Substitutions in an antibody Fv against a Methanothrix TPR-repeat protein

The starting design is an antibody Fv modelled across the helices and connecting loops of a TPR-repeat protein from Methanothrix harundinacea.

Target: MKRPSEALDCYDVAAGIDPTDGAVWRNRGTILQSLGRLEEAVESYDRALAIDPASADLWYIRGTALDGLMRHEEAIESYDSALAINPGDARSWNRKGDAFYKLGQHRKAVECYDKFIELSSR

Starting design: VH: DVQLQQSGAELVRPGASVKLSCKASGYTFTFAFIHWVKQTPVHGLEWIGAIDLDYGYTAYSQKFKGKATKTADKSSSTAYMELRSLTSEDSAVYYCTIFNQARQTFNYWGQGTLVTVSS VL: DIVMTQSPKSMSMSVGERVTLSCKASENIYNFLSWYQQKPEQSPKLLIYGASRRHTGVPDRFTGSGSATDFTLTLSSVQAEDLADYYCGQYNLKSGTFGAGTKLELK

Predicted structure:
């Protein structure tokens, strides 16, 4: 694997060749996120979701980028989509709880953390 | 602030072609999918296809392959749809709409273009 | 293609009544279900996305519910301005599909 910026250049070329390859857009997004370019990461994830919206993991990762942008309400919507696909995703429950907590919605945060604890005790 | 302005009504003869336009404003041009939807009283809302304004990727409903061709001009933020070999079955209102990937919904609709194919 | 089946096809109601519209998908569509309102000679307007989230400006009397394959739109108290056709719809990887619609008429 080359340096992150060189890898990003490769994914930019690959996306230009085949913009319907969801893995290219997802991978581009994860590199952008690792570089702190969070808005561009979300855009790349949205392109990947336009190709395959039935990926709980992709909705989760998108949510974490939105949280990093302090866009917590949008992050909750993203985690909700992840949970609609995989209700047993403890990570998404935990992150949704964190987002509610940061929004000052503490009762809702506790409800999410209870789900997280329940799933983690299995 | 997103607005979709469609071209005006068309009255055309059987066998002819028509090119409809949909101009987007107030939208981010680096990430926009314009979709086309046909509406008739008999069939209701029918999805025709989509075009990616940024990369030119197109998708077509199987029913409309060969009937509809979509193109785009990114510089003017305009999507086009050409309907060919028109018959009375093609008389309809045609909408353009934007699909929002984040919310998985068609959240903005153009005003519609009436196409009437008369013999 | 995913078939979207709406019921009823039409209904006549008095102002103030509670109305429930059904939409069923032939496959699991998770929460990726939208409801649209279309008034005569107007384009469709988004009411509900994500099965249950109201679009900006939609009155609280509109409530969406359901998941997977079974979805419901409820009007808690029908108003005169709610006279319209109501469509459910989804867009997956390859195609969009809509229900045939429910026409809401006031008595």

Numbering is sequential along each chain. Heavy-chain F31 and Y55 lie against target R47, which forms salt bridges with heavy-chain D52 and D54. Light-chain Y30 and F32 cover a largely nonpolar patch spanning target P53, W59, A84 and I85. Heavy-chain R103 and light-chain Y49 and R53 meet the acidic pair of target E77 and D80.

Every structure and binding outcome here is computed, and none is measured. Each round modifies the template, meaning the best design so far.

Problem: In round 1, how does light-chain Y30D affect affinity?

Solution: Predicted affinity falls sharply. Y30, in CDR-L1, rests on target A54, A84 and I85, whereas the variant has no reliable placement. A short, charged aspartate is probably a poor cover for these nonpolar side chains.

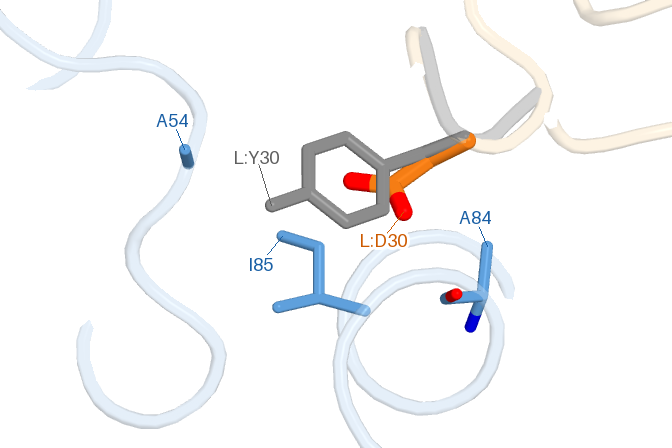
Light-chain Y30D overlaid on the earlier pose near target A54, A84 and I85, with the old side chain gray, the new one orange and target residues blue. In every panel, a dashed line is a polar contact in that particular model; the text follows the consensus of the predictions, so the two can differ.

Problem: In round 2, do heavy-chain Q101K and light-chain Y49G make a better binder?

Solution: No, a much poorer one is predicted. Q101, in CDR-H3, touches target D46 and A50, and the framework residue Y49 hydrogen-bonds to target E77. Glycine cannot supply that side-chain bond, but the variant's pose is uncertain and either substitution could be responsible.

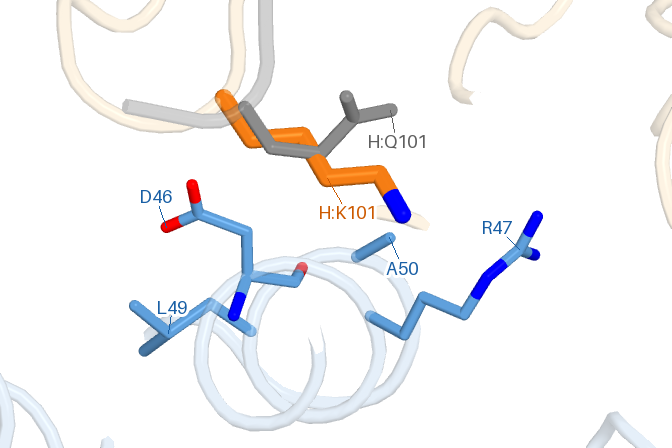
Heavy-chain Q101K overlaid on the earlier pose near target D46, R47, L49 and A50.

Problem: In round 3, are heavy-chain F31G and Y57P bad news for binding?

Solution: Yes, very bad news in the prediction. F31, in CDR-H1, lies against target E43, D46 and R47, and Y57, in CDR-H2, against target T20. No dependable pose emerges. Two aromatic rings disappear and both loops may change shape, so the effects cannot be separated.

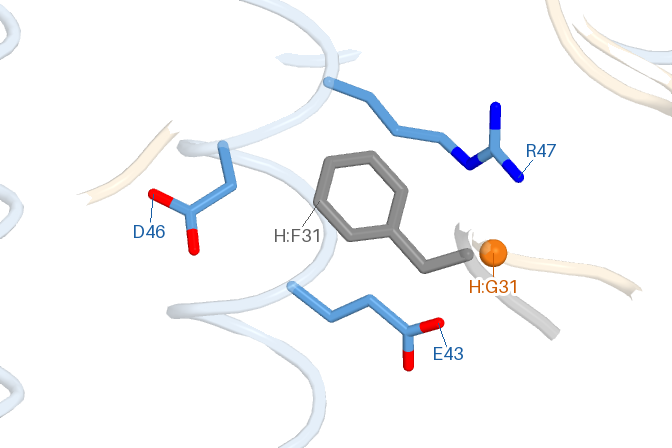
Heavy-chain F31G overlaid on the earlier pose near target E43, D46 and R47.

Problem: In round 4, would you keep or drop light-chain Y30P?

Solution: Drop it; predicted binding suffers badly, and the pose is again uncertain. Proline is uncharged, yet fails as aspartate does. This suggests that target A54, A84 and I85 need the reach and broad face of the tyrosine ring.

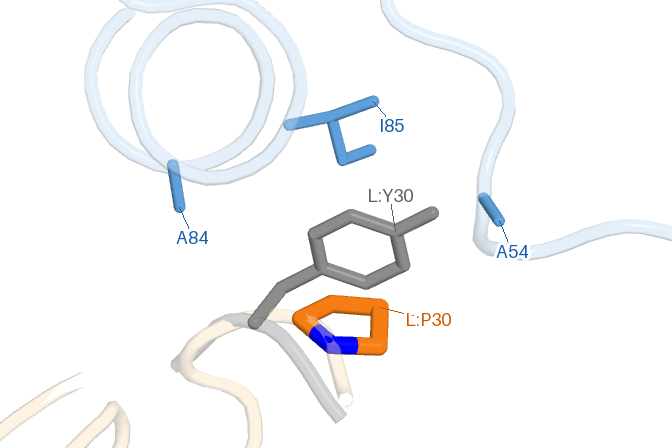
Light-chain Y30P beside target A54, A84 and I85.

Problem: In round 5, what does heavy-chain T105S do to affinity?

Solution: It has no discernible predicted effect. Neither side chain at this CDR-H3 position touches the target consistently. Elsewhere, heavy-chain F29 and F33 gain contact with target E43 and R47 respectively, while light-chain L93 leaves target D52 and P53. The starting design remains the template.

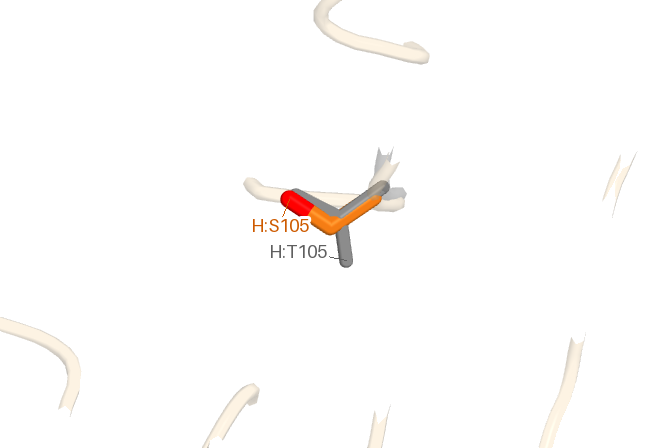
Heavy-chain T105S, with no target residue close enough to draw.

Problem: In round 6, is the version with heavy-chain D54R and light-chain N31L a better binder?

Solution: Yes, it is predicted to be better, and it becomes the template. In CDR-H2, the salt bridge from D54 to target R47 gives way to a glancing contact. In CDR-L1, leucine meets target A84 as asparagine did, and may suit that methyl group better. Light-chain L93 loses target D52 and P53. Neither substitution can take sole credit, but the salt bridge appears dispensable.

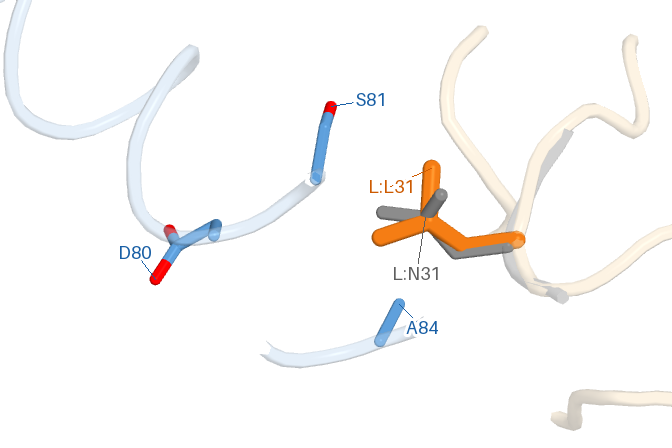
Light-chain N31L beside target D80, S81 and A84.

Problem: In round 7, is heavy-chain F33Y bad news?

Solution: Yes, predicted binding weakens. F33, in CDR-H1, only grazes target R47 and A50. Tyrosine settles against A50, but light-chain R53 loses a salt bridge to target E77. The added hydroxyl may nudge the whole Fv, trading a charge pair for a modest contact.

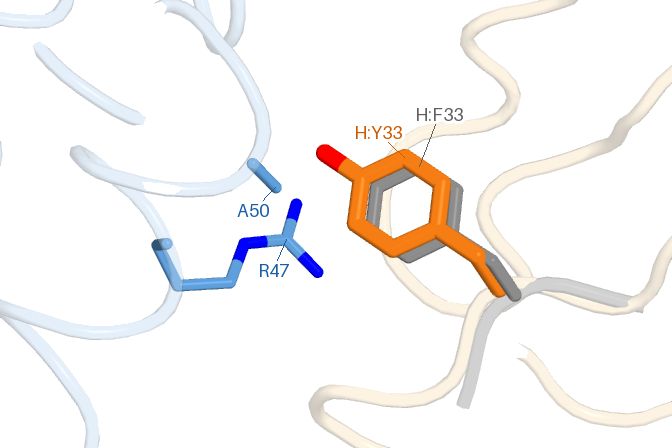
Heavy-chain F33Y beside target R47 and A50.

Problem: In round 8, would you keep heavy-chain Y57F and N107D together with light-chain L93I?

Solution: Drop the set; predicted binding suffers. Heavy-chain position 57 still meets target P19 and T20, and position 107, in CDR-H3, still has no lasting contact. In CDR-L3, packing on target I51 loosens to a light touch on A50 and I51. These small shifts do not identify a cause.

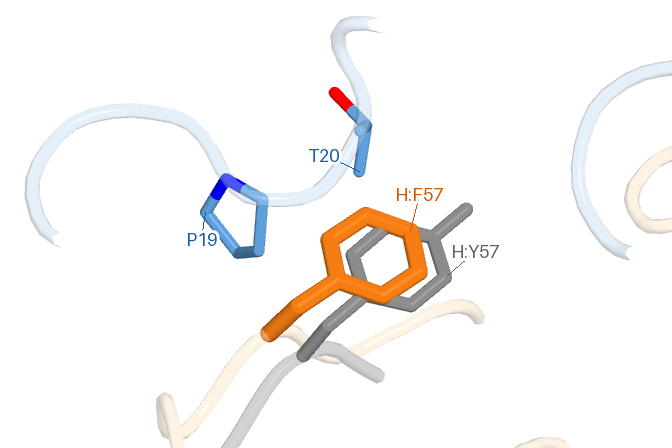
Heavy-chain Y57F beside target P19 and T20.

Problem: In round 9, how does heavy-chain Q104L affect affinity?

Solution: Predicted affinity increases, and this variant becomes the template. In CDR-H3, glutamine touches target P53 and W59, while leucine nestles against A50 and P53. Light-chain L93 also gains a backbone-to-backbone hydrogen bond with target A50. A hydrophobic side chain plausibly fits this nonpolar spot better and lets the neighbouring loop settle.

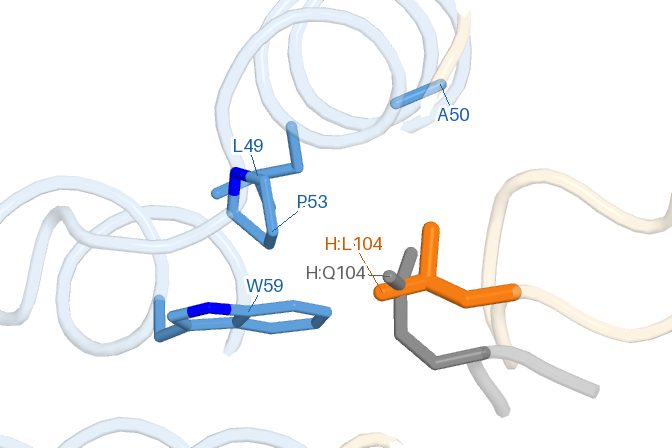
Heavy-chain Q104L beside target L49, A50, P53 and W59.

Problem: In round 10, does heavy-chain Y55R make a better binder?

Solution: No, it is predicted to be far poorer, with no trustworthy pose. Y55, in CDR-H2, fits among target G16, P19, W25 and R47. Arginine probably cannot reproduce that ring packing, and it would bring positive charge close to R47.

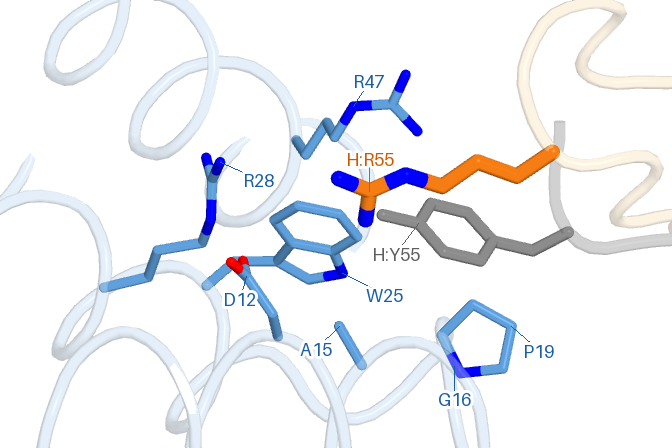
Heavy-chain Y55R beside target residues including G16, P19, W25 and R47.

Problem: In round 11, is light-chain R53E bad news?

Solution: Yes, the predicted loss is large. R53, in CDR-L2, forms salt bridges with target E77 and D80, whereas glutamate holds no stable contact. Reversing the charge likely turns attraction into repulsion.

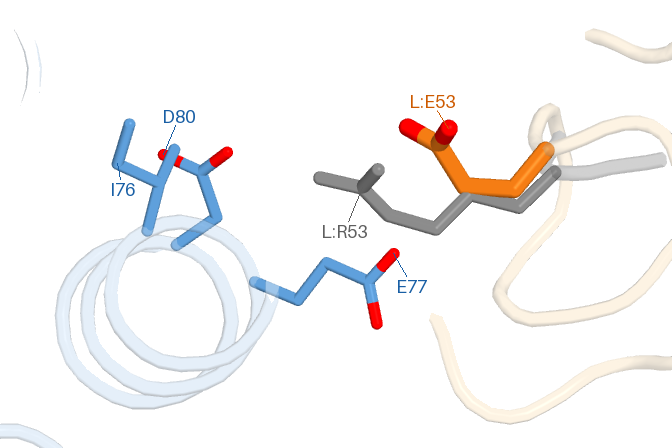
Light-chain R53E beside target I76, E77 and D80.

Problem: In round 12, would you keep heavy-chain R54F and T105S together with light-chain L93I?

Solution: Keep them; predicted binding improves, giving a new template. Heavy-chain R54 only brushes target E43 and R47, and neither F54 nor S105 makes a persistent contact. Light-chain I93 preserves the backbone bond to target A50 and the packing on A50 and I51. Removing a positive charge near R47 might help, but the contacts do not explain the gain. L93I also appears in the poorer set of round 8, so its own effect is unresolved.

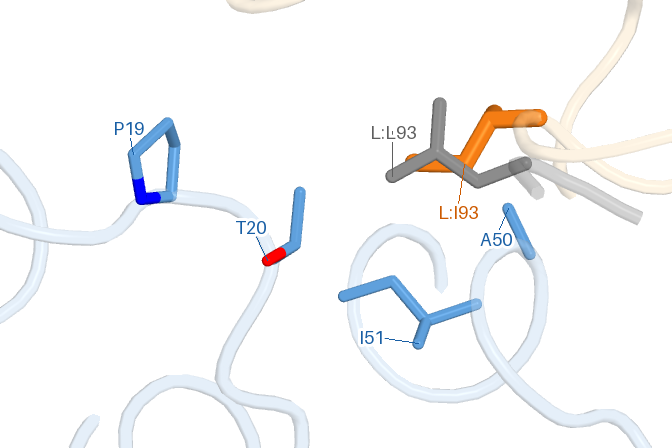
Light-chain L93I beside target P19, T20, A50 and I51.

Problem: In round 13, what does light-chain F32I do to affinity?

Solution: Predicted affinity drops steeply. F32, in CDR-L1, spans target P53, W59, S81 and I85, while isoleucine reaches only P53. Hydrophobicity alone seems insufficient without the width of the ring.

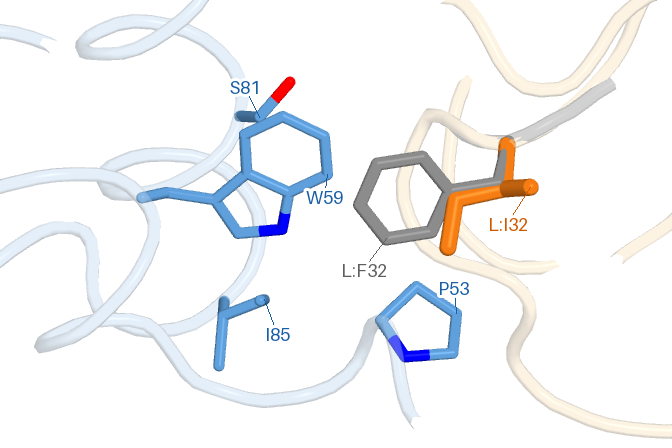
Light-chain F32I beside target P53, W59, S81 and I85.

Problem: In round 14, do heavy-chain Q101K and light-chain F32G make a better binder?

Solution: No, a far poorer one is predicted, and its placement is uncertain. Heavy-chain Q101 touches target D46 and A50 in the template, and glycine removes the ring covering the patch around target W59. Round 13 suggests that losing this ring could suffice, while Q101K is never tested alone.

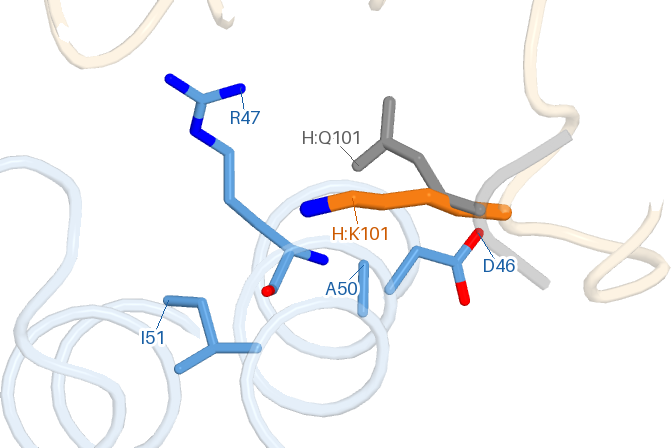
Heavy-chain Q101K overlaid on the earlier pose near target D46, R47, A50 and I51.

The best design comes from round 12. It carries heavy-chain D54F, Q104L and T105S with light-chain N31L and L93I. It has a confidently modelled interface and is predicted to bind far better than the start.

Final design: VH: DVQLQQSGAELVRPGASVKLSCKASGYTFTFAFIHWVKQTPVHGLEWIGAIDLFYGYTAYSQKFKGKATKTADKSSSTAYMELRSLTSEDSAVYYCTIFNQARLSFNYWGQGTLVTVSS VL: DIVMTQSPKSMSMSVGERVTLSCKASENIYLFLSWYQQKPEQSPKLLIYGASRRHTGVPDRFTGSGSATDFTLTLSSVQAEDLADYYCGQYNIKSGTFGAGTKLELK

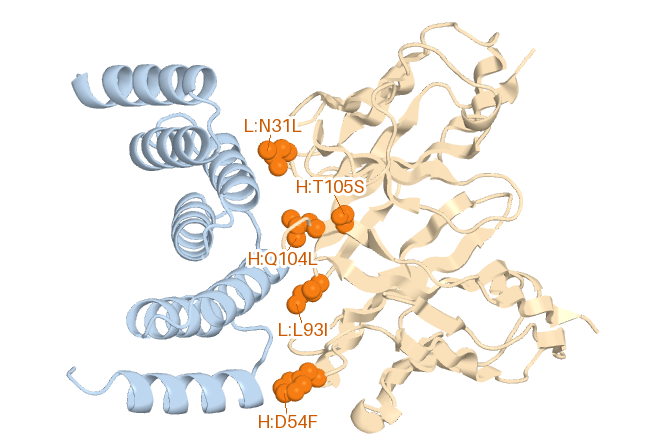
The final complex, with the target pale blue, the binder pale orange and side chains that differ from the start as orange spheres.

For this target, the predictions favor aromatic rings at light-chain 30 and 32, over the patch spanning target P53 to I85, and at heavy-chain 55, beside target P19 and W25. They favor leucine at heavy-chain 104 against target P53, and a positive side chain at light-chain 53 facing target E77 and D80.

The best design also retains heavy-chain D52 paired with target R47, heavy-chain R103 and light-chain Y49 at target E77, and the packing of heavy-chain F31, Y57 and Q101, though no round isolates their contributions. Heavy-chain 54 and 105 appear tolerant of change. The predictions argue against shrinking the key rings or replacing them with charged residues, adding a hydroxyl to heavy-chain F33, and pointing an acid at target E77 and D80.